A nanobody against transcription elongation factor GreAB

The binder covers a mostly helical surface on the transcription elongation factor GreAB from an Elusimicrobiota bacterium, along with adjoining loop and strand residues. Every structure and binding outcome here is a computed prediction, untested by experiment.

Target sequence: MDKIPCFTRLNAERISKYLFSNDTIDSRDRNNWQVLGEKVRKGKIVDSRKIRPDVVTMNSRVQLKDLDTNKEILINLVFPDDASIEQGKLSVLSPMGTAILGYSQGDAIKWEDPYRIRRIRLIKIHYQPEAAGDYTF

Starting nanobody: QVQLQESGGGLVEAGGSLRLSCLGSGLPIRSYSMGWFRQAPGKEREFVASIDQRVGLTNYADSVKGRFTISRDNAKNTVYLQMSSLKPEDTAVYYCAGQKGGLTKVWGQGTQVTVSS

Backbone model:
Amino acid sequence: MDKIPCFTRLNAERISKYLFSNDTIDSRDRNNWQVLGEKVRKGKIVDSRKIRPDVVTMNSRVQLKDLDTNKEILINLVFPDDASIEQGKLSVLSPMGTAILGYSQGDAIKWEDPYRIRRIRLIKIHYQPEAAGDYTF
Amino acid sequence: QVQLQESGGGLVEAGGSLRLSCLGSGLPIRSYSMGWFRQAPGKEREFVASIDQRVGLTNYADSVKGRFTISRDNAKNTVYLQMSSLKPEDTAVYYCAGQKGGLTKVWGQGTQVTVSS
Repeated sequence: MDKIPCFTRLNAERISKYLFSNDTIDSRDRNNWQVLGEKVRKGKIVDSRKIRPDVVTMNSRVQLKDLDTNKEILINLVFPDDASIEQGKLSVLSPMGTAILGYSQGDAIKWEDPYRIRRIRLIKIHYQPEAAGDYTF
Repeated sequence: QVQLQESGGGLVEAGGSLRLSCLGSGLPIRSYSMGWFRQAPGKEREFVASIDQRVGLTNYADSVKGRFTISRDNAKNTVYLQMSSLKPEDTAVYYCAGQKGGLTKVWGQGTQVTVSS
């Protein structure tokens, strides 16, 4: 996606720390680490109190639509240690998590997994910590 | 691939200061995220500080915030760790590390820091 993503400084710092402080956890995540690191390096960084409420931040609850299947899913975007498929907590290091972080409600996002291009739309942000006054993520 | 060499370790009294240097050779460090880890005897290596390619994006372990400062000088191909208000629990081998684009980190050989009470 050519749009410049937007991050809170705290999210950028924690992601950069996570990526740097960990060795390789899983080879399947290696490519997403590279993509996520580049997004943070090139993205716009703003103070947590100034990020727009329609931007996906860490711990946001987000409704997504797969544009190829028309199926919708509801996820919480979390750091890897908090991930849980059963609870709908999607790791930021997953392909979808890496793709959506920093983009806005209404955006159409495409990303490549090993064998195909996936297309999703950010339908709605149901909860953004910063919009609720929580600046701790 | 860049090669990293630490220097500046030694013995220091509690409350004292020490500056570690990490010299890169072979390749420029400007395209690397750089940082420091430390390992005390019998413990796992732990993150201390990092500085991204992007100026001003730094991170610190909670145990060193406010006492340690990481900086880089790309023209000298060197990363620094300024350590102040040192405590006996800061005693460890300190390792410099560099990481390019999420790839496997390259590591230095380590330098011993010993803080006496």

Residues are numbered sequentially along each chain, not by an antibody scheme. At the start, the binder's CDR2 meets target E13, K17 and R41, while CDR1, CDR2, CDR3 and framework side chains gather around target F20. Each design is built on the running best and compared with it.

Q: Is the binder predicted to bind the target better with L57K?

A: No, about the same, so the starting design stays. This CDR2 position rests against target E13 as either leucine or lysine, and the new positive charge forms no salt bridge with it. Nearby hydrogen bonds are both gained and lost.

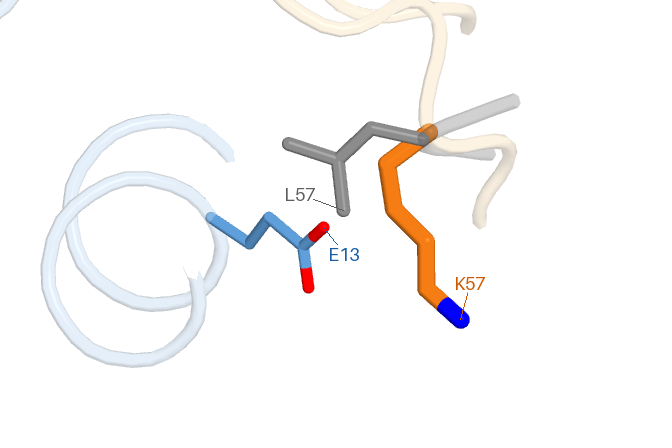
L57K beside target E13, with the old binder laid onto the new pose; in close-ups the old side chain is gray, the new one orange and target residues blue. In every panel, a dashed line is a polar contact in that particular model; the text follows the consensus of the predictions, so the two can differ.

Q: Should I prioritize K105S when choosing which binders to make?

A: No, deprioritize it; predicted binding falls sharply. In CDR3, K105 lies against target F20, hydrogen-bonds to the backbone of F20 and N22, and forms a salt bridge with D23. Serine has neither the reach nor the charge, which may be why the model cannot place this binder reliably.

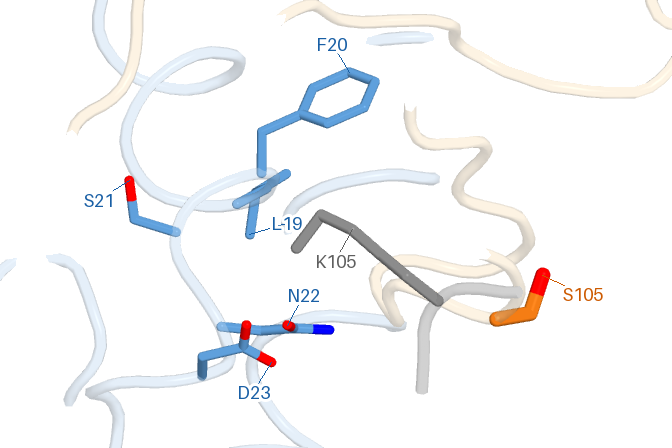
K105S with target L19, F20, S21, N22 and D23.

Q: I'm deciding whether to order the L103Y variant. Is it expected to bind better or worse than the running best?

A: Better; predicted binding improves, and L103Y is carried forward. The CDR3 leucine grazes target R30 and Q34, and tyrosine only brushes Q34, so its own contacts do not explain the gain. The benefit may be indirect, since binder D52 now hydrogen-bonds to target S16, and the binder's G101 backbone to target Q34.

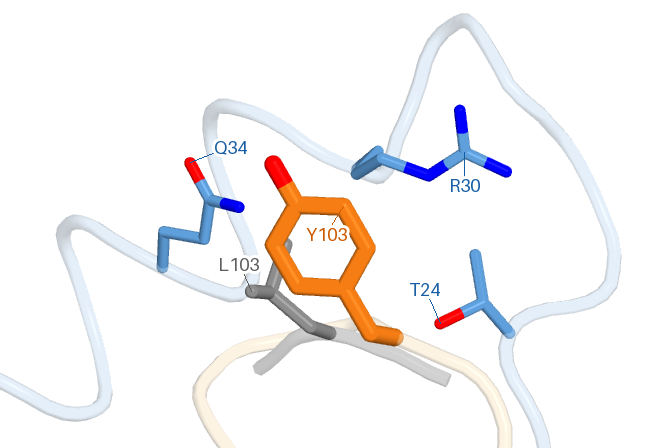
L103Y with target T24, R30 and Q34.

Q: Does the modelled binder bind better with T58D and K105M together?

A: No, far worse, with no dependable pose. T58 in CDR2 only skims target E13. Methionine keeps much of lysine's length but cannot make the salt bridge to target D23 or donate lysine's hydrogen bond. That fits the K105S result, though D58 may share the blame.

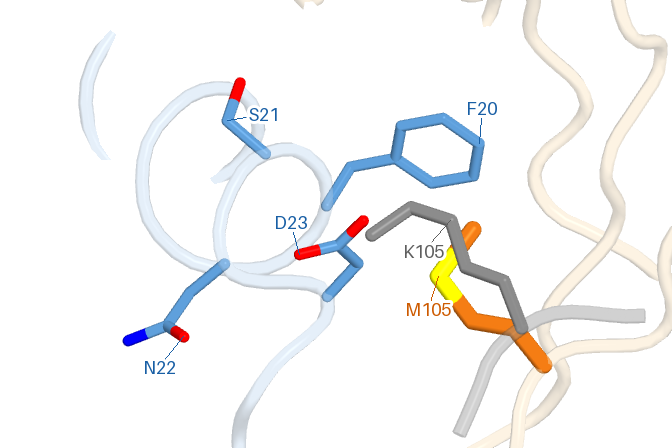
K105M with target F20, S21, N22 and D23.

Q: Should I prioritize S50G with T58E?

A: No; predicted binding falls steeply and the pose shifts. In CDR2, S50 sits against target F20, which glycine hardly reaches, and E58 loses threonine's faint contact with target E13. Lost packing or an acid placed near another acid could be responsible, but the two are not separated.

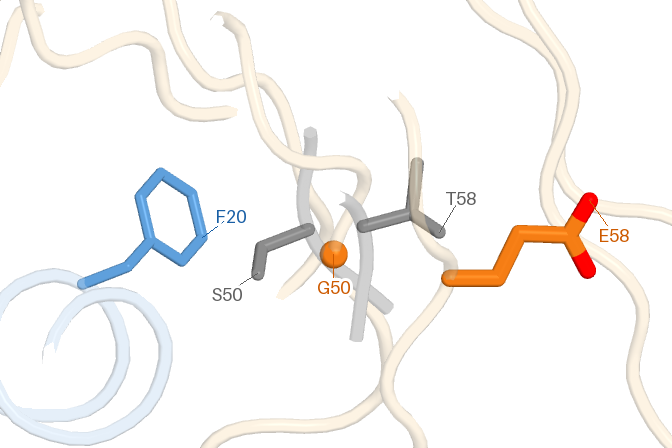
The S50G and T58E design, with target F20.

Q: Would a D52L variant be predicted to bind better or worse than the running best?

A: Worse; predicted binding drops. D52 in CDR2 hydrogen-bonds to target S16 and forms a salt bridge with target R41. Leucine merely leans on S16, and binder Q53 also loses its hydrogen bond to R41. This polar spot seems to suit a carboxylate better than a hydrocarbon.

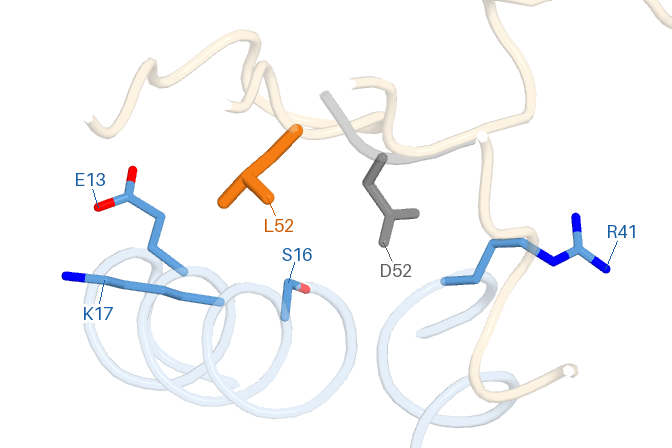
D52L with target E13, S16, K17 and R41.

Q: Is the binder predicted to bind better with T58I and G101D?

A: Yes, better, and both join the running best. Isoleucine skims target E13 as threonine does. In CDR3, D101 keeps glycine's backbone hydrogen bond to target Q34 and adds packing against it, while the binder's G102 backbone gains a hydrogen bond to target R30. The new contacts lie in CDR3, but neither substitution can be credited alone.

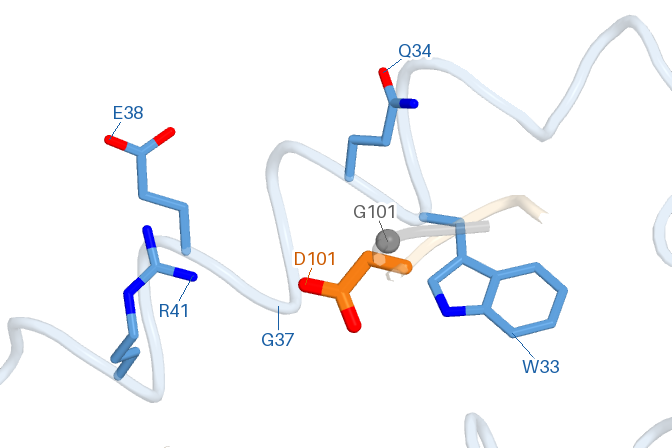
G101D with target W33, Q34, G37, E38 and R41.

Q: Should I prioritize Q99R when choosing which binders to make?

A: Yes, prioritize it; predicted binding rises, and Q99R is kept. The CDR3 glutamine simply rests on target F20. Arginine retains that contact, reaches target I25, and hydrogen-bonds to the backbone of target L19, F20 and N22. Its length and several donor groups probably suit the carbonyls where this helix gives way to a loop.

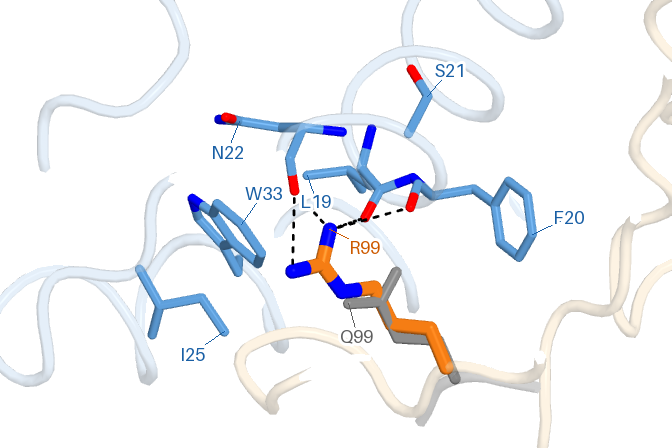
Q99R with target L19, F20, S21, N22, I25 and W33.

Q: I'm considering the T104S variant. Is its predicted binding better or worse than the running best's?

A: Neither, it's about the same, and T104 stays. Both residues only graze target I25 from CDR3, so threonine's extra methyl appears to add little.

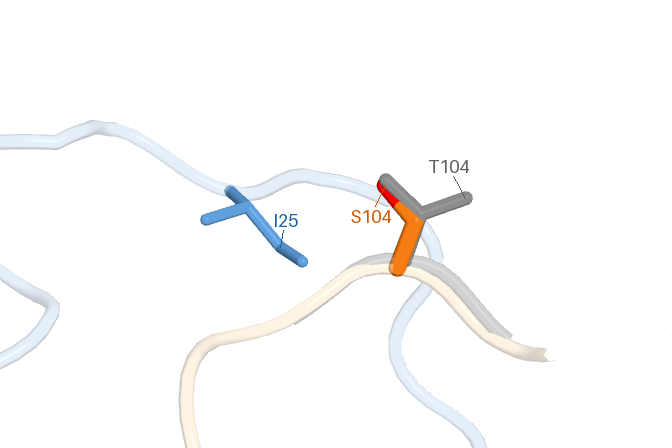
T104S with target I25.

Q: Does the binder bind better in the model with Q53V?

A: No, about the same, so it is not adopted. Q53 in CDR2 packs against target R41 and hydrogen-bonds to it. Valine keeps only the packing, suggesting that this hydrogen bond is dispensable.

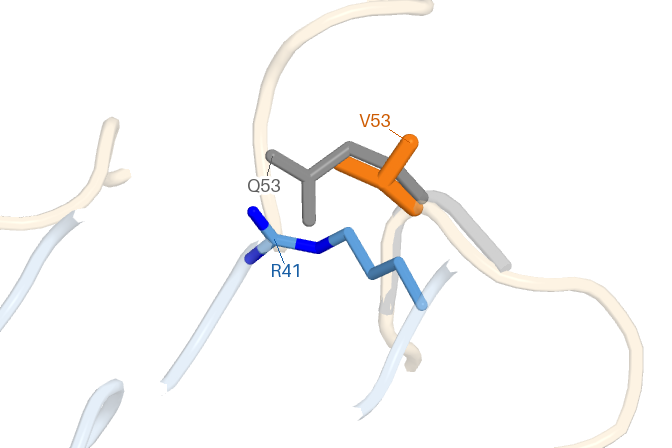
Q53V with target R41.

Q: Should I prioritize D52W?

A: No, deprioritize it; predicted binding falls. Tryptophan lies against target S16 and L19 but gives up aspartate's hydrogen bond to S16 and salt bridge with target R41. New hydrogen bonds elsewhere in CDR2 do not make up the difference. As with leucine, nonpolar bulk seems a poor trade for the charge.

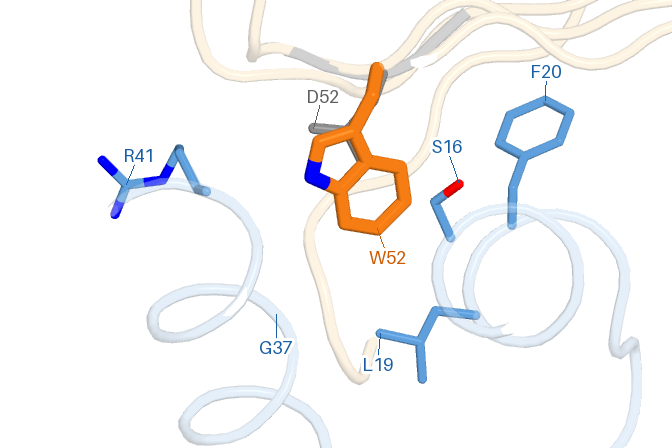
D52W with target S16, L19, F20, G37 and R41.

Q: If I order the P28T variant, should I expect better or worse binding than the running best?

A: Neither; the prediction is about the same, and P28 remains. This CDR1 position has no lasting contact with the target as proline or threonine. Some contacts elsewhere are swapped for others, with no apparent net effect.

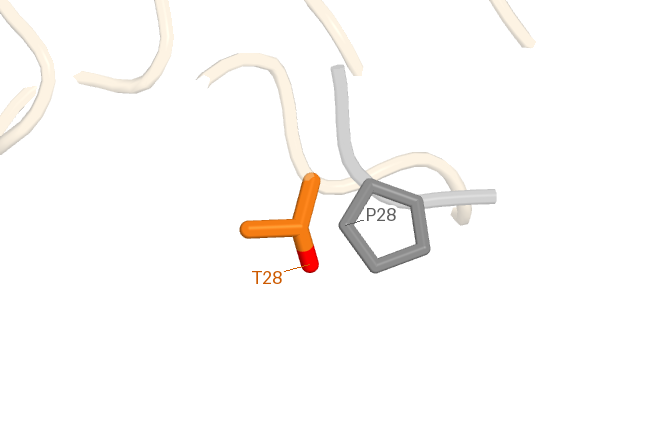
P28T, with no target residue close enough to be drawn.

Q: Is the binder predicted to bind better with G56Q and G98N?

A: No, worse. In CDR2, Q56 turns a faint contact with target R9 into a backbone hydrogen bond, while in CDR3, N98 loses glycine's light touch on target F20. Binder D52 also loses its bonds to target S16 and R41. That loss may explain the drop, though either substitution could cause it.

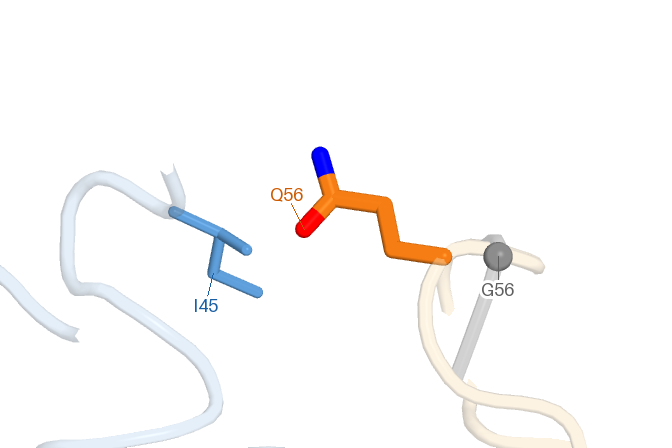
G56Q with target I45.

Q: Should I prioritize G35S with T104I?

A: No; predicted binding falls a long way, and no reliable pose emerges. G35 in CDR1 sits just within reach of target F20, as T104 does of target I25. Larger side chains might crowd either spot, but the pair does not reveal which.

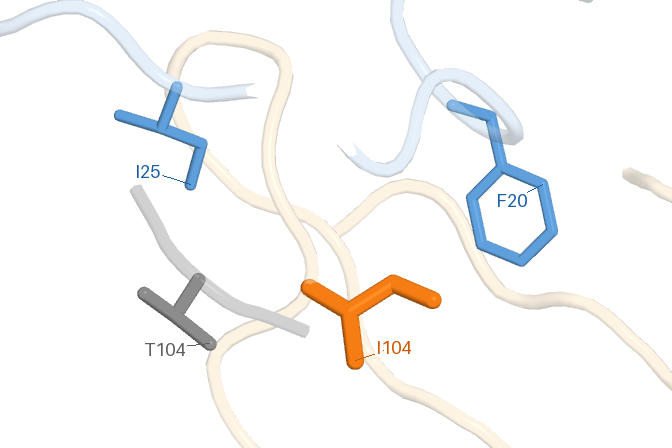
T104I with target F20 and I25, the variant laid onto the earlier design's pose.

Q: I'm weighing a variant with Q53E and A97V. Is it predicted to bind better or worse than the running best?

A: Neither, it's about the same, so both are left out. E53 trades glutamine's hydrogen bond to target R41 for a salt bridge, and V97 in CDR3 firms up alanine's slight contact with target F20. Binder K105 loses its hydrogen bond to the F20 backbone, so gains and losses may cancel.

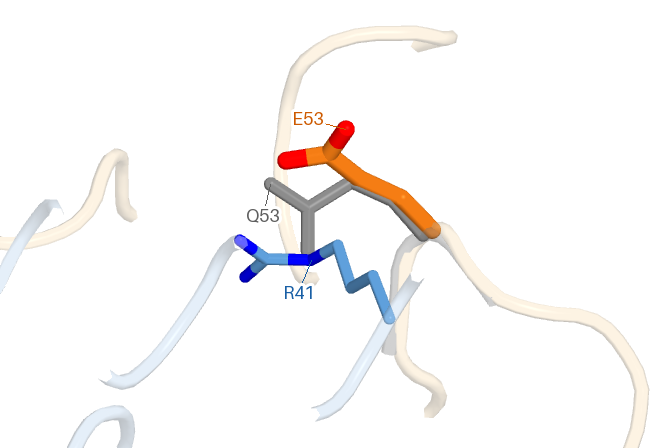
Q53E with target R41.

Q: Does the modelled binder bind better with G35R and G102I?

A: No, far worse; the model finds no trustworthy pose. Arginine adds great bulk beside target F20, and isoleucine may distort CDR3 where the G102 backbone hydrogen-bonds to target R30. Both designs that enlarge G35 fare badly, hinting at tight space, but each carries a second substitution.

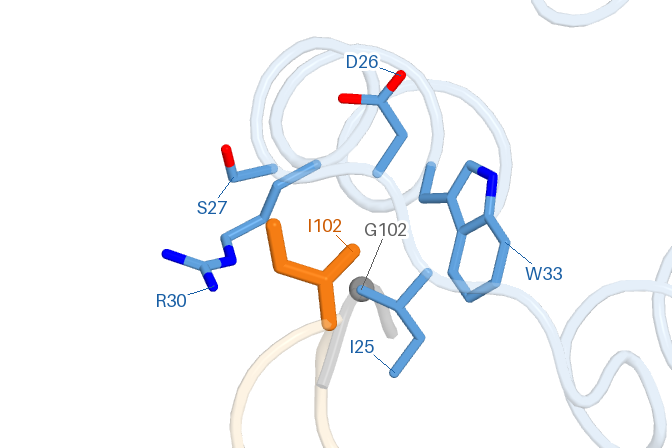
G102I with target I25, D26, S27, R30 and W33, the variant laid onto the earlier design's pose.

Q: Should I prioritize S33T when choosing which binders to make?

A: No particular reason; predicted binding is essentially unchanged, and S33 stays. Serine and threonine both rest against target F20 from CDR1, so the added methyl seems tolerated but unrewarded.

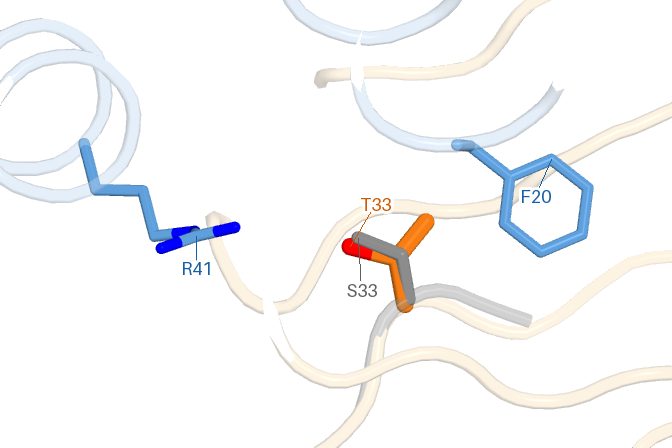
S33T with target F20 and R41.

The best design overall carries T58I, Q99R, G101D and L103Y. It has a confidently modelled interface and is predicted to bind far better than the start.

Final sequence: QVQLQESGGGLVEAGGSLRLSCLGSGLPIRSYSMGWFRQAPGKEREFVASIDQRVGLINYADSVKGRFTISRDNAKNTVYLQMSSLKPEDTAVYYCAGRKDGYTKVWGQGTQVTVSS

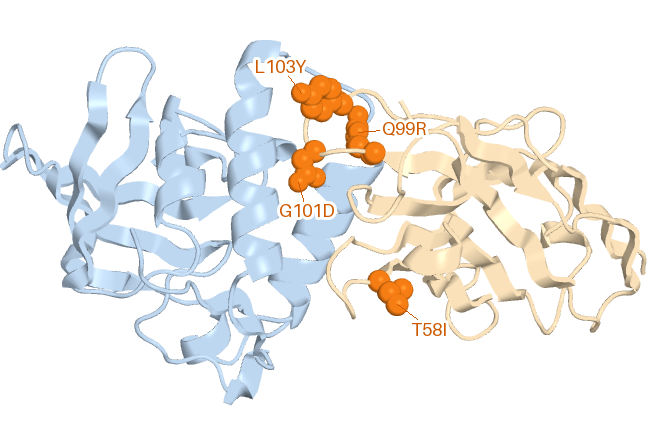
The whole final complex, with the target pale blue, the binder pale orange and side chains that differ from the start shown as orange spheres.

The predictions favor a binder that surrounds target F20, here with S33, F37, F47, S50 and R99. They favor long, positively charged donors beside it: R99 and K105 bind the target backbone from L19 to N22, and K105 pairs with target D23. Around target R41 they favor aspartate at binder position 52, which also bonds to target S16. In the final model, binder D101 forms another salt bridge with R41, binder R54 grips the neighboring backbone, and the favored Y103 rests on target R30.

Binder positions 28, 33, 53, 57 and 104 each accept a tested alternative without predicted gain. The predictions argue against nonpolar residues at 52 and against giving up the lysine at 105. With less certainty, because the substitutions come in pairs, they also discourage acids at 58, removing the S50 side chain, and enlarging the binder's glycines at 35, 56, 98 and 102.